# Redesigning a nanobody against a phage-protein surface: one change at a time

The surface that this binder covers is a greasy patch with a charged rim. Leucine, valine and alanine side chains on the target's helices make up its middle, arginine and lysine stand around it, and a short strand runs along one side. The target is an HK97 gp10 family phage protein from Gemella, and the sequence below may be one domain of it. The binder is a nanobody, a single antibody domain that reaches its target mainly through three loops, CDR1, CDR2 and CDR3.

Everything here is computed, not measured: models generate the complexes, and the predicted binding effects come from scoring those interfaces.

Target sequence: MSNIISIGISDFGLQEYLETYPLKVHIIADKAAYKAAKEGRALLLVTSPVKSGRYARGWSVRNNTTVASGIEYVVHNKNSPYSVHLLEDGHEMFIRGVYTGKRVAGIPHFEKAKEKAGDLFEQYFDDGLRSLD

Starting nanobody: QVQLVESGGGLVQAGGSLRLSCAASGFTHPIMAAWWYRQAPGKEREWVAAITMNIGVTWYADSVKGRFTISRDNAKNTVYLQMNSLKPEDTAVYYCNVYVDVSPDRIEQYWGQGTQVTVSA

Residues are numbered sequentially along each chain. In the starting model, the binder's CDR1 and CDR2 lie over target Ala42, Leu43, Leu45 and Val46. CDR3 reaches Arg41, Arg57 and the strand residues Trp59 to Val61. Each mutant below is compared with the running best, which at first is the starting nanobody.

## Trp59→Phe/Tyr99→Trp

Trp59, in CDR2, rests against target Thr47 and His109. Tyr99, in CDR3, covers Leu45, Ala56 and Arg57. This mutant exchanges one aromatic side chain for another at both positions.

Predicted affinity rises, and both changes carry forward. Phe59 now touches Val46 and Thr47, while Trp99 keeps all three of its predecessor's partners. A few neighbouring contacts disappear, including Trp35 with Leu45. Trp99 may help by offering a larger aromatic surface, but the two changes are not separated.

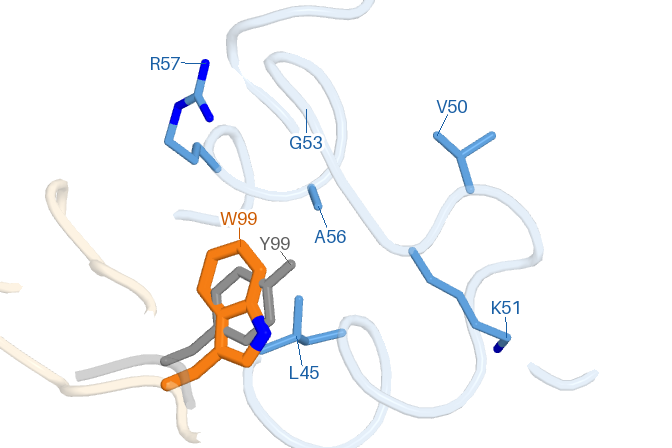
Close-up of Tyr99→Trp, with the old side chain in gray, the new one in orange and target residues including Leu45, Ala56 and Arg57 in blue. Only one of the repeated predictions is pictured each time, with dashes for its possible hydrogen bonds; some don't hold up in repeat predictions, and the text doesn't count them.

## Ser103→Tyr

Ser103 sits in CDR3, where its backbone hydrogen-bonds to target Arg41. The change puts a large aromatic ring on a residue whose listed contact comes from the backbone.

Predicted affinity falls sharply, and the running best stays as it is. The model does not place Tyr103 reliably, so its contacts cannot be read. The added bulk is probably hard to fit here.

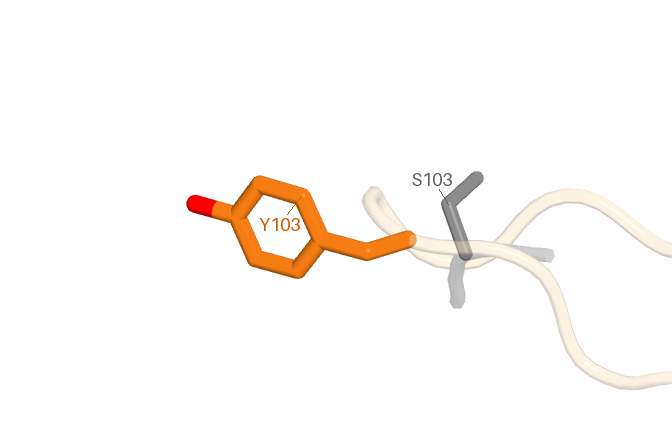
Close-up of Ser103→Tyr, with no target residue close enough to be drawn.

## Asp101→Ser/Ile107→Arg

Both residues belong to CDR3. Asp101 forms salt bridges with target Lys38 and Arg41, and Ile107 lies against Arg41, Leu45 and Arg57. The mutant removes a negative charge and adds a positive one.

The result is a large drop in predicted affinity, so neither change is kept. Neither new side chain has a trustworthy position. Charge offers a likely reason, since the target is rich in arginine and lysine here, though the pair cannot say which change costs more.

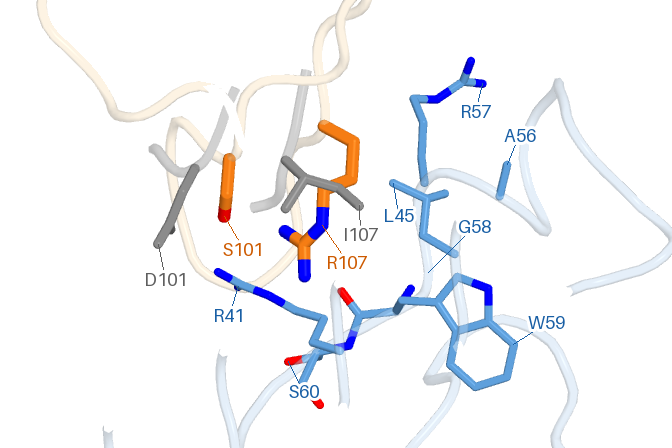
Close-up of Ile107→Arg and Asp101→Ser, laid onto the earlier design's pose, with target residues including Arg41, Leu45 and Arg57.

## Ile55→Thr

Ile55, in CDR2, sits against target Glu39 and Leu120 in the running best. Threonine is smaller and carries a hydroxyl group.

Predicted affinity falls, and isoleucine stays. Thr55 still meets both Glu39 and Leu120, so the contact list alone does not explain the loss. Less hydrophobic surface is a plausible cause.

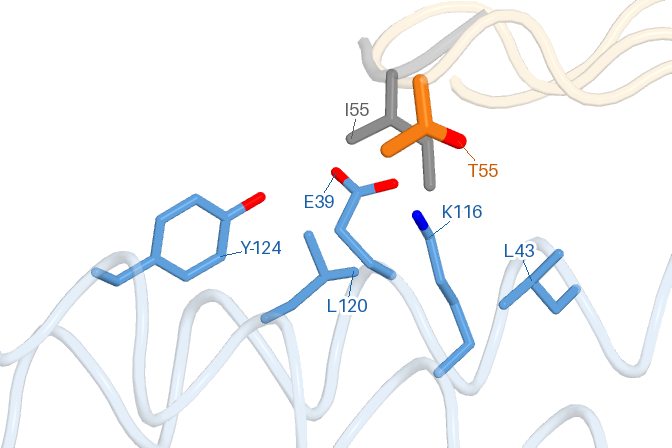
Close-up of Ile55→Thr, with target residues including Glu39 and Leu120.

## Phe59→Tyr/Pro104→Ile

Phe59, carried forward in CDR2, touches target Val46 and Thr47. Pro104, in CDR3, lies against Tyr34 and Val61, and its backbone hydrogen-bonds to Arg41, Ser60 and Val61. One change adds a hydroxyl group to the ring, and the other replaces a rigid proline.

Predicted affinity drops a long way, and the running best is unchanged. Neither new residue is modelled with confidence. Losing proline's rigidity may disturb the backbone contacts, but the tyrosine could equally contribute.

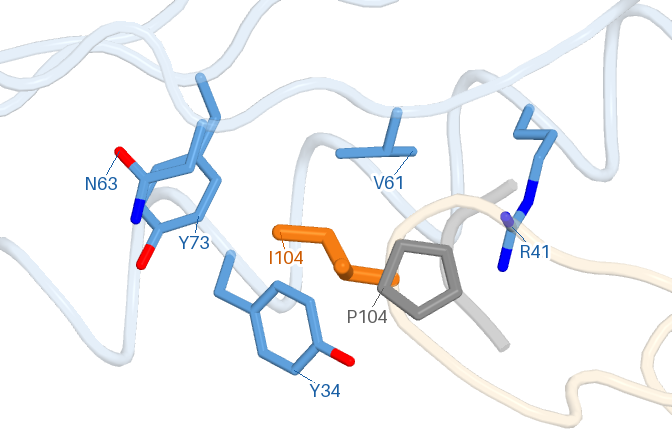
Close-up of Pro104→Ile, with target residues including Tyr34, Arg41 and Val61.

## Trp35→Asp

Trp35, in CDR1, leans on target Val46 and Lys51. The change swaps a large aromatic side chain for a small, negatively charged one.

A large fall in predicted affinity follows, and tryptophan remains. Asp35 only grazes Val46 and no longer meets Lys51. Nearby, Met32 loses Arg41 and Ala42 but gains Lys38, and Thr52 loses Val46. A charge beside hydrophobic Val46 is probably costly.

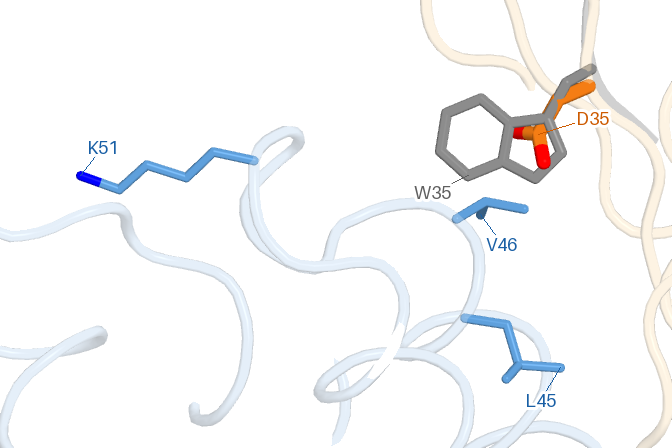
Close-up of Trp35→Asp, with target residues Leu45, Val46 and Lys51.

## Val57→Glu

Val57, in CDR2, has a single partner, target Leu43. Glutamate is longer and negatively charged.

Predicted affinity rises, and Glu57 joins the running best. The new side chain keeps its contact with Leu43 and adds a salt bridge with Lys116. That pairing of opposite charges is the likely source of the gain.

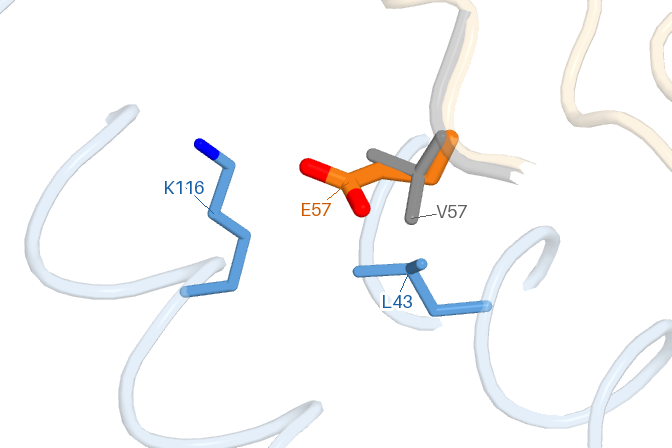
Close-up of Val57→Glu, with target residues Leu43 and Lys116.

## Gln109→Leu

Gln109, near the end of CDR3, makes only slight contact with target Val50 and Arg57 in the running best. Leucine is similar in size but has no polar amide.

Predicted affinity falls, and glutamine stays. Leu109 brushes only Arg57, and Phe59 loses its contact with Leu43. These differences are small, so they explain the result only in part; the lost polarity may matter too.

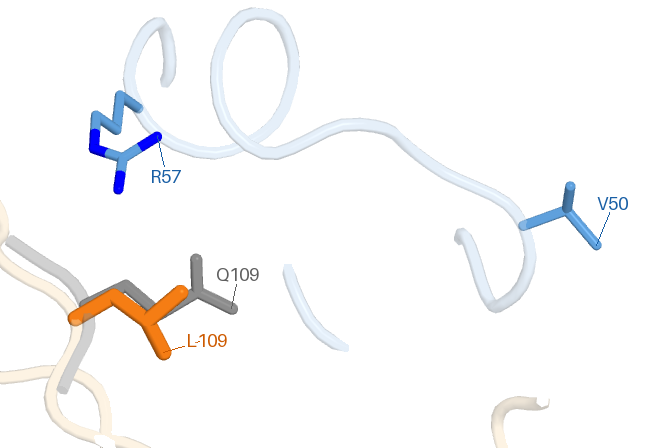
Close-up of Gln109→Leu, with target residues Val50 and Arg57.

## Met32→Phe/Ala50→Val

Met32, in CDR1, covers target Arg41, Ala42 and Leu45. Ala50, in CDR2, touches Val46. Both replacements are larger and still hydrophobic.

This mutant loses predicted affinity, and neither change is adopted. Phe32 keeps only Leu45, while Val50 keeps Val46. Elsewhere, Thr52 loses Leu43, and Trp99 loses Ala56 and Arg57. The extra bulk may push neighbours out of place, though the pair does not show which residue is responsible.

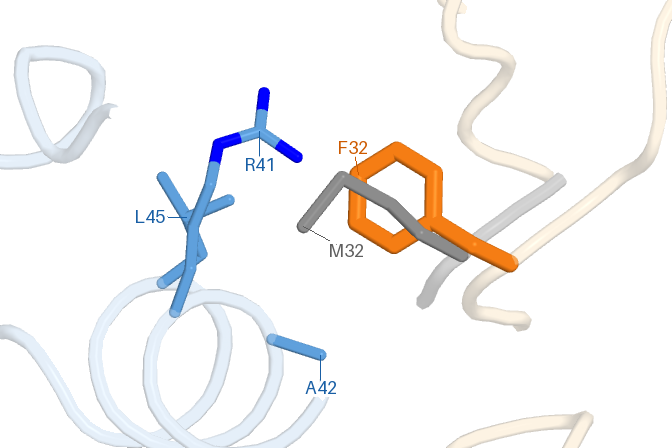
Close-up of Met32→Phe, with target residues Arg41, Ala42 and Leu45.

## Asp105→Asn

Asp105, in CDR3, hydrogen-bonds to target Lys78 through its backbone. Asparagine has nearly the same shape without the charge.

Predicted affinity stays about level, and the running best keeps aspartate. The bond to Lys78 persists, as might be expected when the backbone makes it. Pro104 loses its bond to Ser60, with no clear effect on the ranking.

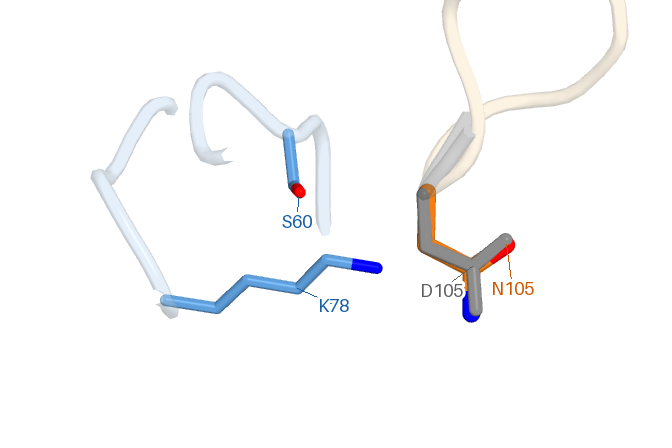
Close-up of Asp105→Asn, with target residues Ser60 and Lys78.

## Met32→Leu/Ile55→Met

Met32 again covers target Arg41, Ala42 and Leu45, and Ile55 now reaches Glu39, Lys116 and Leu120. Both changes exchange one hydrophobic side chain for another.

Predicted affinity falls steeply, and both original residues stay. Leu32 loses Arg41, and Met55 loses Lys116. Those losses look modest beside so large a drop, and the contacts do not account for it fully.

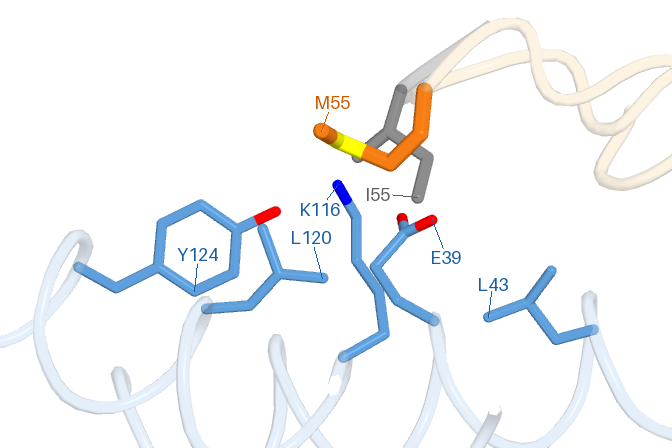
Close-up of Ile55→Met, with target residues including Glu39, Lys116 and Leu120.

## Met32→Leu/Ile107→Val

The same CDR1 change now comes with a trim in CDR3, where Ile107 lies against target Arg41, Leu45 and Arg57. Valine is one carbon shorter.

Again the fall in predicted affinity is large, and nothing carries forward. Val107 keeps all three partners, whereas Leu32 loses Leu45 and only skims Arg41 and Ala42. Leucine may fill this spot less well than the longer methionine, but it is never tested alone.

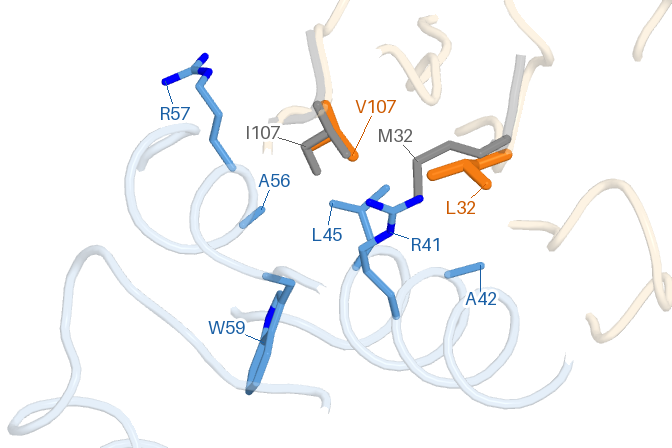
Close-up of Ile107→Val and Met32→Leu, with target residues including Arg41, Ala42, Leu45 and Arg57.

## Ala33→Leu/Phe59→Gln

Ala33, in CDR1, lightly touches target Leu45 and Val46. Phe59 covers Leu43, Val46 and Thr47. The mutant enlarges the first residue and replaces the second's aromatic ring with a polar amide.

Predicted affinity falls heavily, and the running best stands. Neither new side chain is placed reliably. Polar glutamine seems a poor match for Leu43 and Val46, but crowding by Leu33 could also contribute.

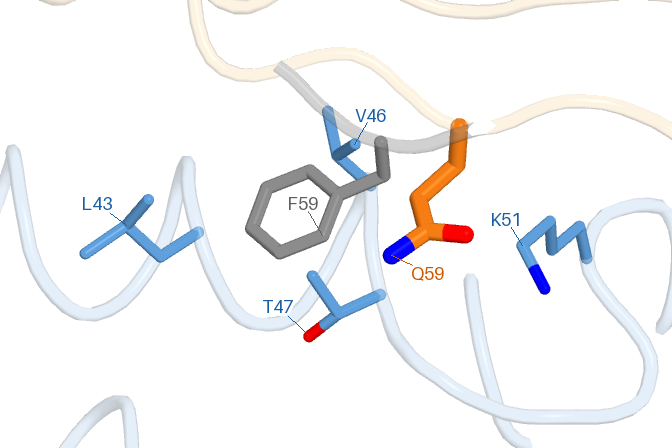
Close-up of Phe59→Gln, with target residues Leu43, Val46, Thr47 and Lys51.

## Ser103→Phe

Position 103 takes another aromatic ring, this time without tyrosine's hydroxyl group. Ser103 still offers its backbone hydrogen bond to target Arg41.

Predicted affinity falls, though less severely than with tyrosine, and serine stays. Phe103 holds no steady contact with the target. Next to it, Pro104 loses Tyr34, Val61 and its bond to Ser60. As with tyrosine, the bulk of the ring is the likeliest problem.

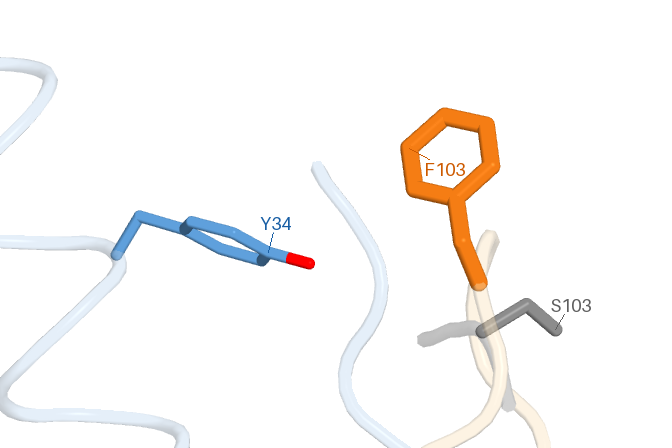
Close-up of Ser103→Phe, with target residue Tyr34.

## Trp35→Met/Thr52→Ile

Trp35 now touches only target Val46, and Thr52, in CDR2, covers Ala42, Leu43 and Val46. The mutant replaces a bulky ring with a flexible chain, and a polar residue with a hydrophobic one.

Predicted affinity rises, and both changes are carried forward. Met35 meets Val46 and Lys51, while Ile52 keeps all three partners. Trp47 gains Lys51 and Gln109 gains Ser52, although Glu57 loses Leu43 and Ile107 loses Leu45. Greasier side chains probably suit this patch, but the two changes are not separated.

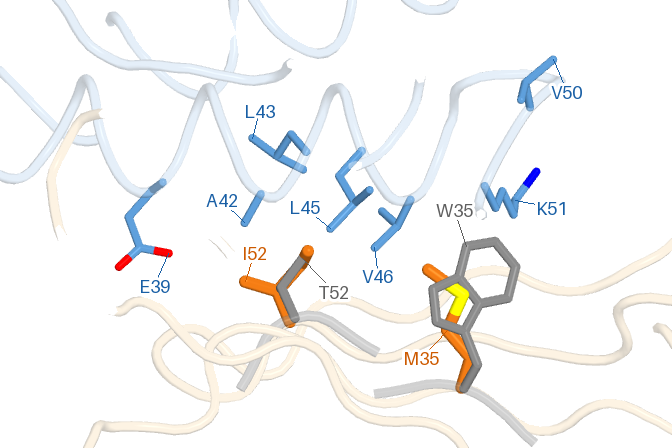
Close-up of Thr52→Ile and Trp35→Met, with target residues including Ala42, Leu43, Val46 and Lys51.

## The overall best

This last mutant is the best design overall, and its predicted affinity is far above that of the starting nanobody. It carries Trp35→Met, Thr52→Ile, Val57→Glu, Trp59→Phe and Tyr99→Trp.

Final nanobody: QVQLVESGGGLVQAGGSLRLSCAASGFTHPIMAAMWYRQAPGKEREWVAAIIMNIGETFYADSVKGRFTISRDNAKNTVYLQMNSLKPEDTAVYYCNVWVDVSPDRIEQYWGQGTQVTVSA

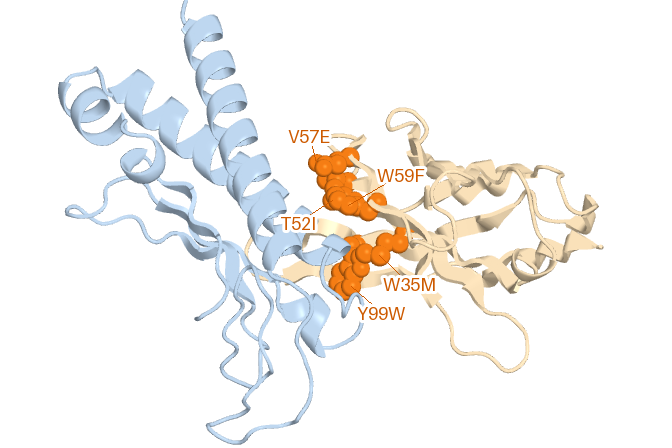
The whole final complex, with the target in pale blue, the binder in pale orange and the side chains that differ from the start as orange spheres.

## What this target wants from a binder

The predictions favor hydrophobic side chains over the greasy middle of the patch. Binder positions 32, 35, 52, 55 and 59 carry much of this contact. Methionine at 32 and isoleucine at 55 outrank the replacements tried, and phenylalanine at 59 ranks above tyrosine and glutamine, though most of these comparisons involve paired changes. Position 35 accepts methionine but not aspartate. At 99, a broad aromatic side chain covers target Leu45, Ala56 and Arg57.

Around the rim, negative charge appears useful where it can meet a lysine or arginine. Asp101 faces Lys38 and Arg41 in the final model. Glu57 improves the predicted ranking when introduced, yet the final model shows no clear contact for it, so its salt bridge with Lys116 is a tentative explanation.

In CDR3, the predictions favor keeping serine at 103 and proline at 104, whose backbones bond to the target. Large aromatic rings at 103 are best avoided. Position 105 tolerates the loss of its charge, position 107 looks better hydrophobic than positively charged, and polar glutamine is preferred at 109. Where two changes were made together, their separate effects remain open.